# Shaping a minibinder against a Nocardioides CdiI domain

The target is a CdiI immunity protein domain-containing protein from Nocardioides. Its site combines acidic side chains with aromatic ones, spread over helices and loops.

Target sequence: MEDLRQLMAAYFHQDWWAEYDGLWESAVDDFARREPDRVAGASDQIHALLDEDEADEALGQTLDDLGNFYDAGHAPGANRAWLQQVGEQLAD

The starting design is a 90-residue minibinder: MVAYELGDMLAEALRGEEPSTPVRVVKALWRRLREAVEAKVGIEFPPNPGNIPLGPLSQEEVERIIREVAEELGVEVPESFWERVRRELQ

Co-folded model of the target and the binder:
């Protein structure tokens, strides 16, 4: 999980909101621009997490353990939906 | 003061903990602060509103929320954090 950890801990850090003007897409784009050699690994790690059959809250806790300060909200499946969007944005 | 600034102060105070501890505590704090401000002003904020102004909340309300979050997550908040909060919130 080292490439996904780098995305979460270094880009969705405690000050991410201020750094990216509240736009999570900008954080993902910055990661892809600055660390292109990690993009494929992060994408693979996202797909591995999305393939696991776990509750959305457990997925959110996994992302928190990787250093993620982004809050996808409390809607059903919110963490899964956001992580899927992150993976789609990395594929661009 | 905005919610993001208070969260940053708390994350700094918790640096000695496991790396996931400040993440969980600060995110819970932001969520609780957002809900409390929404209840006061009647405006619904997006999930990641780092710039929620805390002005609608009294100092006592802010401190209560921090204590509730810390108790809920089983985390001790260093006295240095409380000293800073009292200085900066009045």
């Amino acid at each position: 999980m080292e490439d996904l950890r780098q995305l979460m801990a270094a880009y969705f850090h405690q000050d991410w909101w201020a750094e990216y003007d509240g736009l999570w897409e900008s954080a993902v784009d910055d990661f892809a621009r600055r660390e292109p050699d990690r993009v494929a690994g992060a994408s693979d790690q996202i797909h591995a997490l999305l393939d696991e059959d776990e509750a959305d809250e457990a997925l959110g806790q996994t992302l928190d353990d990787l250093g993620n300060f982004y809050d996808a909200g409390h809607a059903p499946g919110a963490n899964r939906a956001w992580l899927q969007q992150v993976g789609e944005q990395l594929a661009d | 003061m905005v919610a993001y600034e208070l969260g940053d102060m708390l994350a700094e105070a918790l640096r000695g903990e496991e790396p996931s501890t400040p993440v969980r505590v600060v995110k819970a704090l932001w969520r609780r602060l957002r809900e409390a401000v929404e209840a006061k002003v009647g405006i619904e904020f997006p999930p990641n509103p780092g710039n929620i102004p805390l002005g609608p909340l009294s100092q006592e309300e802010v401190e209560r929320i921090i204590r509730e979050v810390a108790e809920e997550l089983g985390v001790e908040v260093p006295e240095s954090f409380w000293e800073r909060v009292r200085r900066e919130l009045q």

The binder's second helix lies along the target's Asp64, Asp65, Phe69 and Asp71. A binder loop reaches the target's Trp16 and Trp17, and the first helix meets its Gln14 and Asp15. All structures and binding changes here are computed, not measured. Each mutant carries substitutions in the binder and is compared with the parent, the best design so far.

## 1. p.Arg31Gly

This substitution is predicted to diminish binding. In the parent's second helix, Arg31 forms a salt bridge with the target's Asp71 and both packs against and hydrogen-bonds to its His74. Glycine has no side chain to do this and tends to destabilize helices. The mutant yields no reliable pose, so its contacts are unknown.

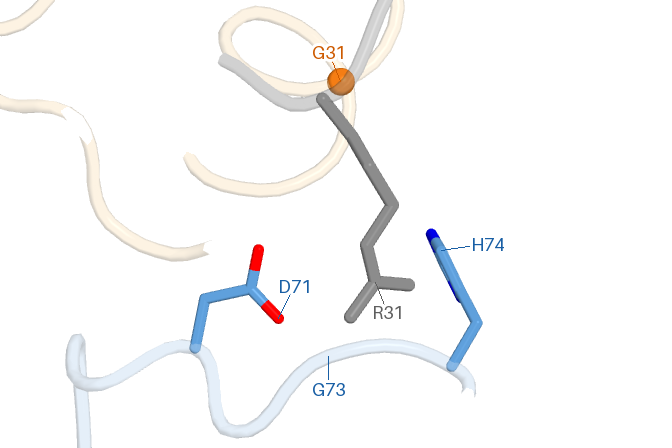
Close-up of p.Arg31Gly with Asp71, Gly73 and His74, showing the old side chain in gray, the new in orange and target residues in blue. Only one of the repeated predictions is pictured each time, with dashes for its possible hydrogen bonds; some don't hold up in repeat predictions, and the text doesn't count them.

## 2. p.Arg31Lys

Predicted affinity decreases with lysine too, and again the binder cannot be placed with confidence. Lysine keeps the positive charge but lacks arginine's flat guanidinium group, which may be needed to engage the target's Asp71 and His74 together.

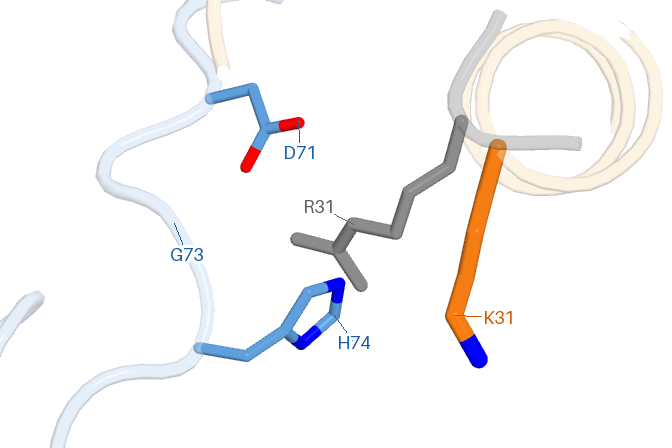
p.Arg31Lys beside the target's Asp71, Gly73 and His74.

## 3. p.Gly50Thr

Threonine at this loop position is predicted to boost binding, and the mutant becomes the parent. Like glycine, it only grazes the target's Trp17. Nearby, however, the binder's Pro49 now packs against Trp17 and its Pro47 against the target's Asp71, while a few helix contacts come and go. A less flexible residue may help settle the loop.

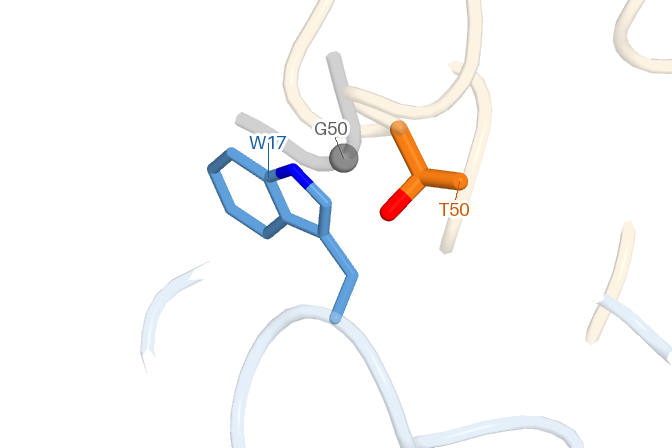
p.Gly50Thr near the target's Trp17.

## 4. p.Pro49Gln + p.Ile66Val

Together these lower predicted affinity. Gln49 rests on the target's Trp17 as proline did, and position 66, in the binder's third helix, makes no lasting target contact with either residue. Elsewhere, binder Tyr4 loses its hydrogen bond to target Asp15, and binder Arg24 its salt bridge to target Asp65. Neither substitution can be blamed alone.

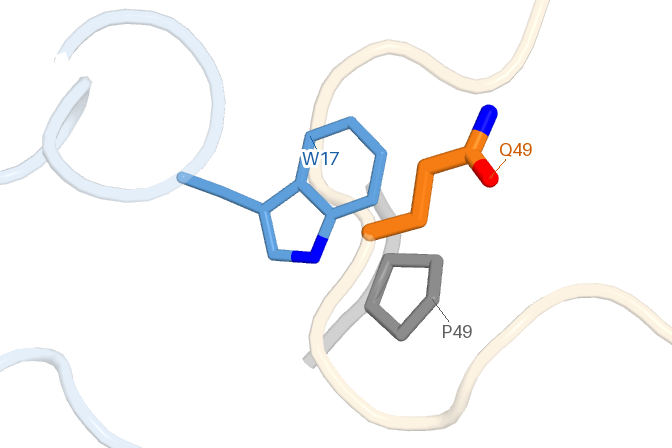
p.Pro49Gln against the target's Trp17.

## 5. p.Arg24Asn + p.Thr50Tyr

This pair is predicted to diminish binding. In the second helix, position 24 trades a salt bridge with the target's Asp65 for a hydrogen bond to its Gln61. In the loop, Tyr50 packs against the target's Trp17, which threonine only brushed. The added aromatic contact does not yield a net gain, though the two effects cannot be separated.

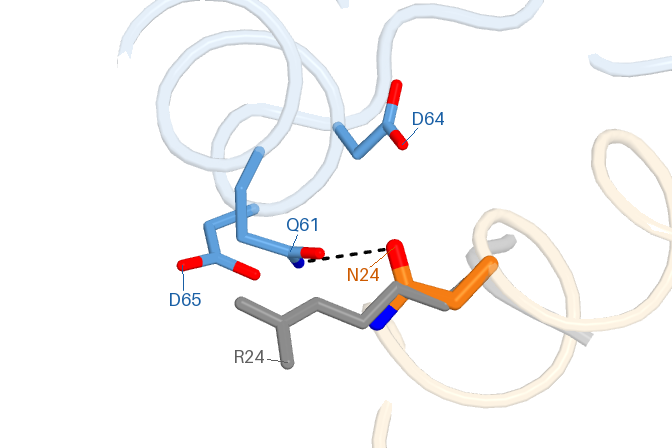
p.Arg24Asn with the target's Gln61, Asp64 and Asp65.

## 6. p.Pro49Ala

Predicted affinity increases sharply, and this mutant is the new parent. Alanine still packs against the target's Trp17, and the backbone of binder Pro47 gains a hydrogen bond to that tryptophan. Removing proline's ring plausibly lets the loop fit more closely, outweighing losses such as the hydrogen bond from binder Tyr4 to target Asp15.

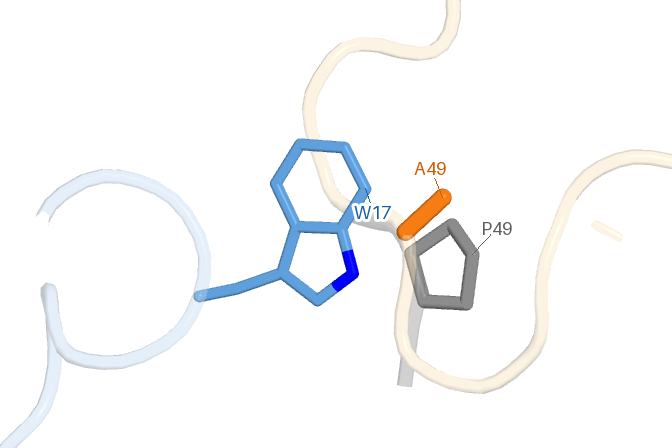
p.Pro49Ala against the target's Trp17.

## 7. p.Lys27Glu

The charge reversal is predicted to diminish binding severely. Lys27, in the second helix, forms a salt bridge with the target's Asp64, hydrogen-bonds to the backbone of its Asn68 and Tyr70, and packs against Phe69 and Asp71. No trustworthy pose emerges for the mutant, but glutamate would probably be repelled by these acids and backbone carbonyls.

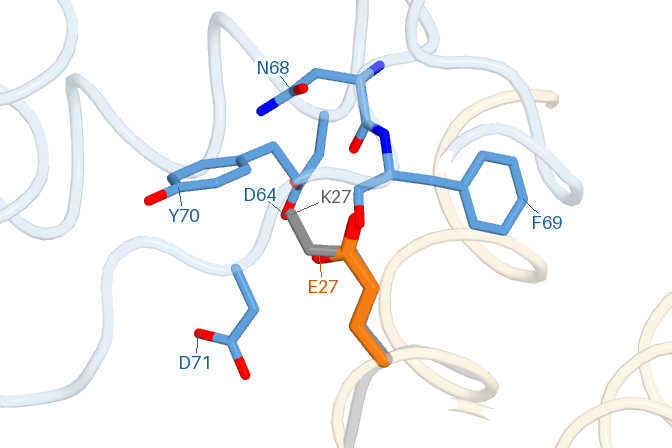
p.Lys27Glu, laid onto the parent's pose, with the target's Asp64, Asn68, Phe69, Tyr70 and Asp71.

## 8. p.Arg31Leu

Leucine brings a large decrease in predicted affinity. It still touches the target's His74, but loses the hydrogen bond to it, the packing on Gly73 and the salt bridge with Asp71. Nonpolar bulk appears to be a poor replacement for arginine's polar contacts.

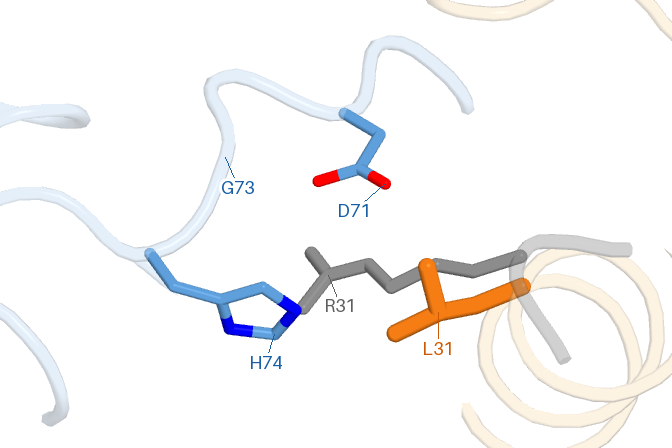
p.Arg31Leu beside the target's Asp71, Gly73 and His74.

## 9. p.Asn48His

Predicted affinity decreases steeply. In the binder loop, Asn48 nestles against the target's Trp16, Tyr70 and Asp71 and hydrogen-bonds to the Asp71 backbone. Histidine packs against Trp16, Trp17 and Tyr70, but holds Asp71 only through a bond between backbones. Binder Pro47 also loses its hydrogen bond to Trp17, suggesting that the larger ring displaces the loop.

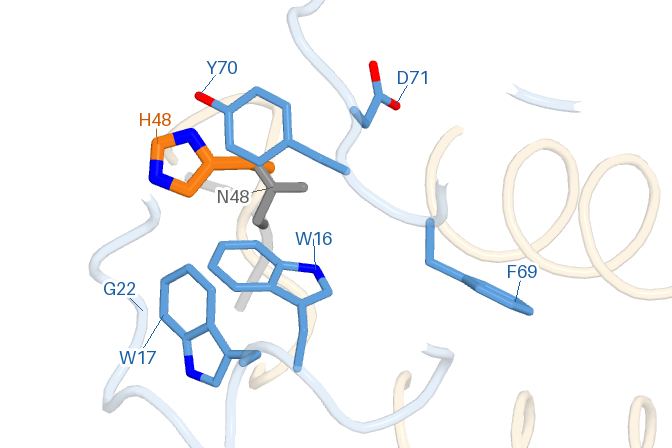
p.Asn48His among the target's Trp16, Trp17, Phe69, Tyr70 and Asp71.

## 10. p.Arg31Asn

This mutant is predicted to diminish binding greatly. Asparagine hydrogen-bonds to the target's Asp71 but forms no salt bridge and no longer reaches Gly73 or His74. A short, neutral side chain seems to do only a fraction of arginine's job.

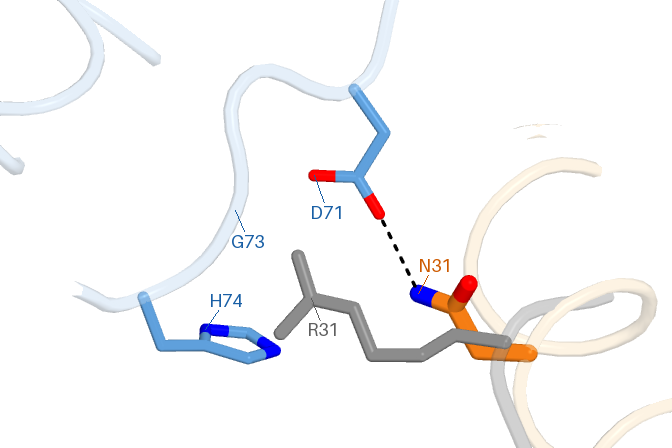
p.Arg31Asn beside the target's Asp71, Gly73 and His74.

## 11. p.Arg31Glu

With glutamate, predicted affinity also falls a long way. The packing and hydrogen bond with the target's His74 survive, but a negative charge now sits beside its Asp71. Holding His74 is apparently insufficient when attraction to Asp71 turns into repulsion.

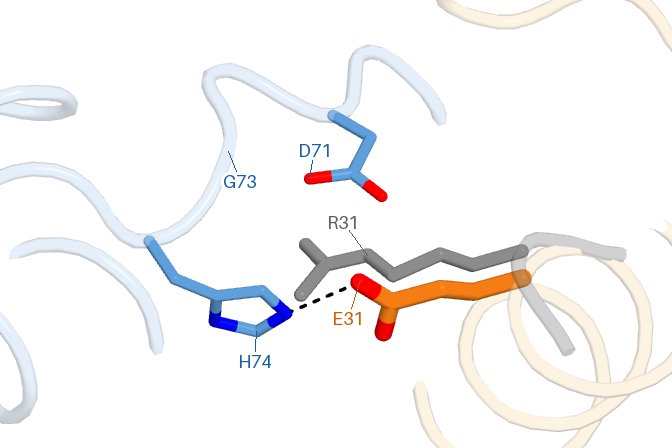
p.Arg31Glu beside the target's Asp71, Gly73 and His74.

## 12. p.Val23Ile + p.Asn51Asp

The pair is predicted to boost binding, and both substitutions pass into the parent. In the second helix, valine packs against the target's Asp64 and Phe69, whereas isoleucine meets Gly67 and Phe69. In the loop, Asp51 lies against the target's Trp17 just as asparagine did. The larger hydrophobic side chain may fit better, but these small contact changes do not reveal which substitution helps.

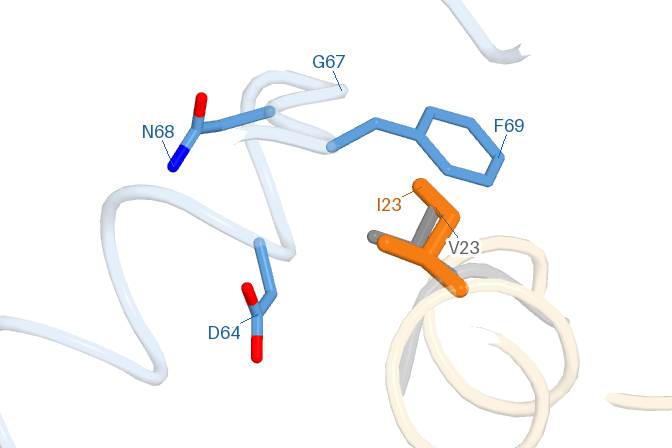
p.Val23Ile with the target's Asp64, Gly67, Asn68 and Phe69.

## 13. p.Tyr4Lys + p.Ser20Gly

Predicted affinity increases, making this mutant the parent. In the first helix, Tyr4 packs against the target's Gln14 and Asp15; lysine keeps the Asp15 contact and adds a salt bridge to it. In the second helix, Gly20 gives up serine's hydrogen bond to the target's Asp65 and most of its packing, while binder Ile23 gains contact with target Asp64. The new charge pair is a plausible contributor, although neither substitution is tested alone.

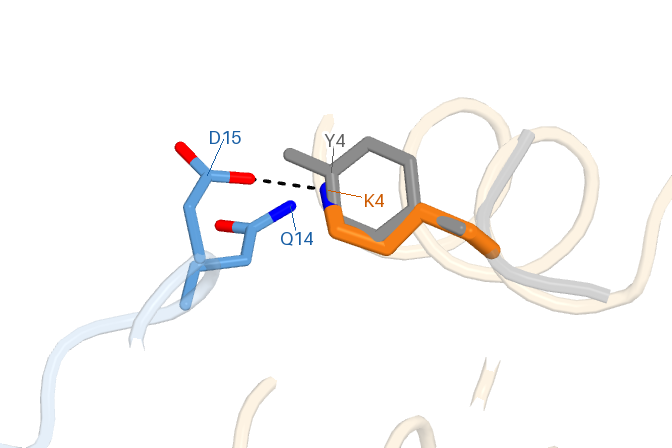
p.Tyr4Lys with the target's Gln14 and Asp15.

## 14. p.Asp8Gln

Glutamine here is predicted to diminish binding. Asp8, in the first helix, hydrogen-bonds to the target's Gln14 while sitting near the like-charged Asp15. Glutamine removes that repulsion but hardly reaches either residue, and binder Lys4 stops packing against Asp15. The hydrogen bond may be worth more than the repulsion costs.

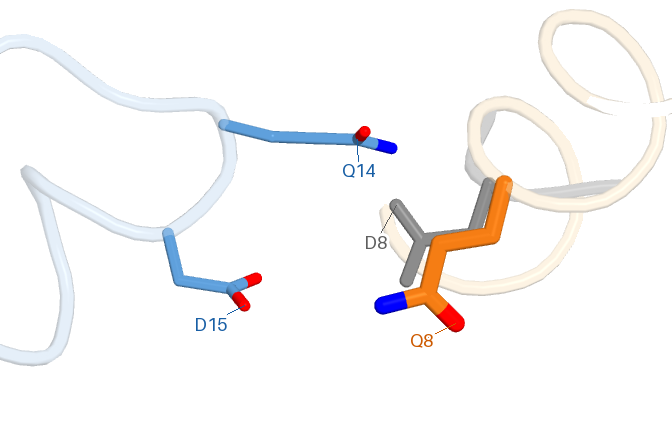
p.Asp8Gln with the target's Gln14 and Asp15.

## 15. p.Ile23Lys

A large decrease in predicted affinity follows. Lysine retains isoleucine's contacts with the target's Gly67 and Phe69, but loses Asp64 and forms no salt bridge. Despite the acids nearby, this spot probably suits a compact nonpolar group better than a flexible, charged one.

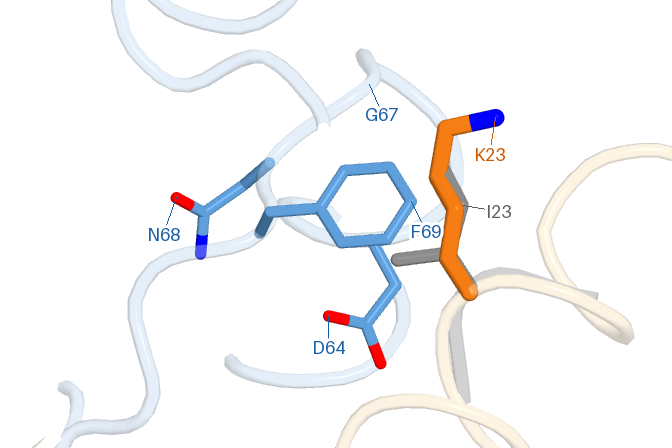
p.Ile23Lys with the target's Asp64, Gly67, Asn68 and Phe69.

## 16. p.Ile23Thr + p.Pro47Val

These substitutions are predicted to diminish binding. The smaller, more polar Thr23 keeps the target's Asp64 and Phe69 but loses Gly67. In the loop, Val47 packs against the target's Asp71 and lacks proline's backbone hydrogen bond to Trp17. Either loss could contribute.

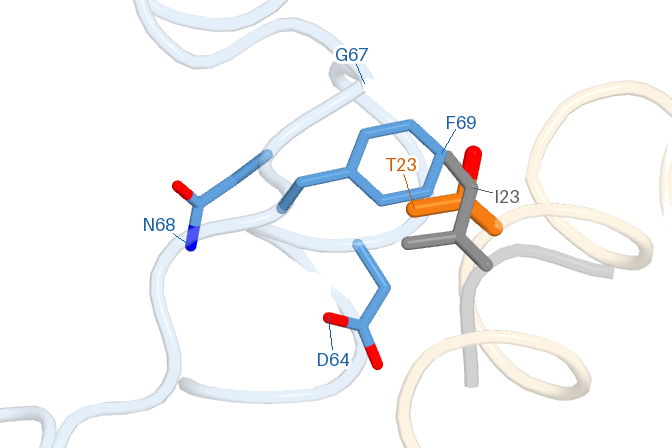
p.Ile23Thr with the target's Asp64, Gly67, Asn68 and Phe69.

## 17. p.Asn48Asp

Predicted affinity drops sharply despite the similar shape. Aspartate contacts the target's Trp16 and Trp17, hydrogen-bonding to the latter, but loses Tyr70 and Asp71. Its side chain cannot donate a hydrogen bond to the Asp71 backbone and brings negative charge toward an acid. As with histidine, binder Pro47 loses its bond to Trp17, so the loop seems to depend on asparagine's small, neutral amide.

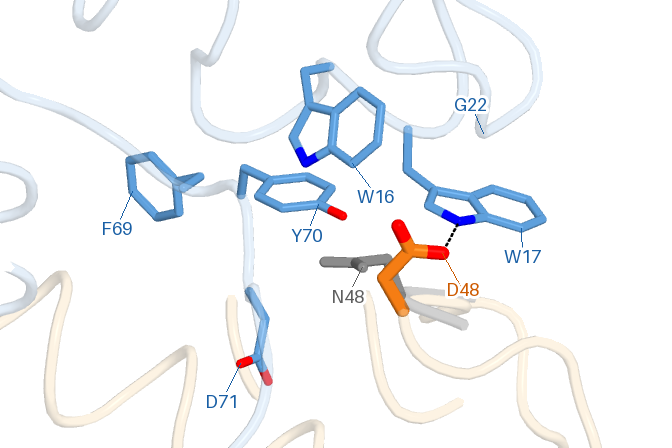
p.Asn48Asp among the target's Trp16, Trp17, Phe69, Tyr70 and Asp71.

## 18. p.Arg24Lys

Predicted affinity is essentially unchanged, and the parent stays. Arg24 forms salt bridges with the target's Asp64 and Asp65 and hydrogen-bonds to the Gln61 backbone, while lysine makes only a hydrogen bond to Gln61. Those salt bridges may therefore add little, or a nearby positive charge may suffice.

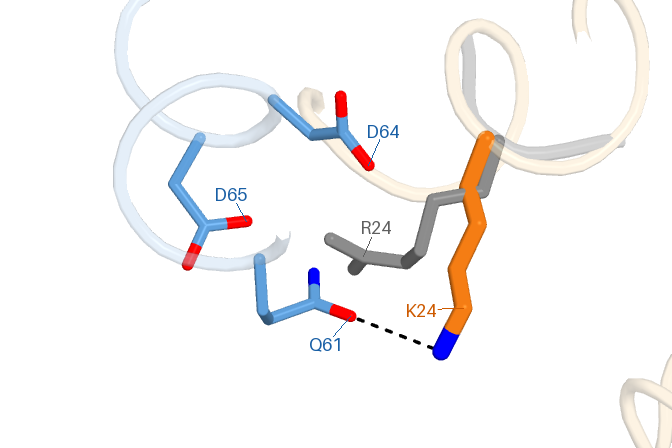
p.Arg24Lys with the target's Gln61, Asp64 and Asp65.

## What this target wants from a binder

The best design is mutant 13, carrying p.Tyr4Lys + p.Ser20Gly + p.Val23Ile + p.Pro49Ala + p.Gly50Thr + p.Asn51Asp. Its interface is modelled with confidence, and its predicted affinity is far above that of the starting design.

Final sequence: MVAKELGDMLAEALRGEEPGTPIRVVKALWRRLREAVEAKVGIEFPPNATDIPLGPLSQEEVERIIREVAEELGVEVPESFWERVRRELQ

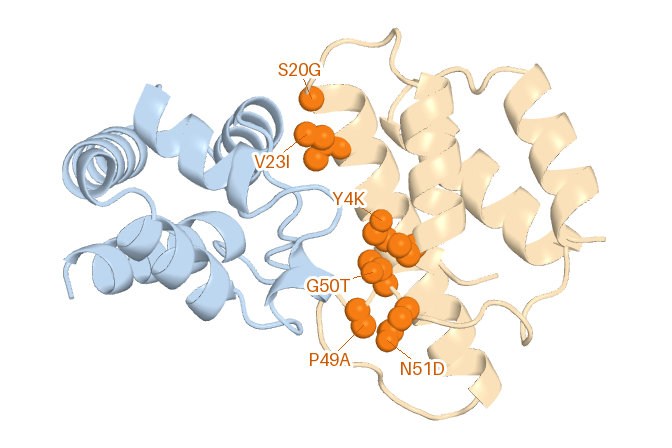
The final complex, with the target in pale blue, the binder in pale orange and side chains that differ from the start as orange spheres.

On the binder's second helix, the predictions favor Lys27 facing the target's Asp64 and neighboring backbone, and specifically arginine at 31, spanning the target's Asp71 and His74. Position 24 accepts arginine or lysine. A branched hydrophobic residue at 23 joins the binder's Val26 and Trp30 in covering the target's Phe69.

In the binder loop, they favor Asn48 against the target's Trp16, Tyr70 and Asp71, with alanine at 49, threonine at 50 and a backbone that can hydrogen-bond to the target's Trp17. On the first helix, the favored design pairs Lys4 with the target's Asp15 and keeps Asp8 for its Gln14.

The predictions argue against acids at binder positions 27, 31 and 48, histidine at 48, and lysine at 23 or 31. Although the site is acidic, positive charge appears useful only where the side chain also fits.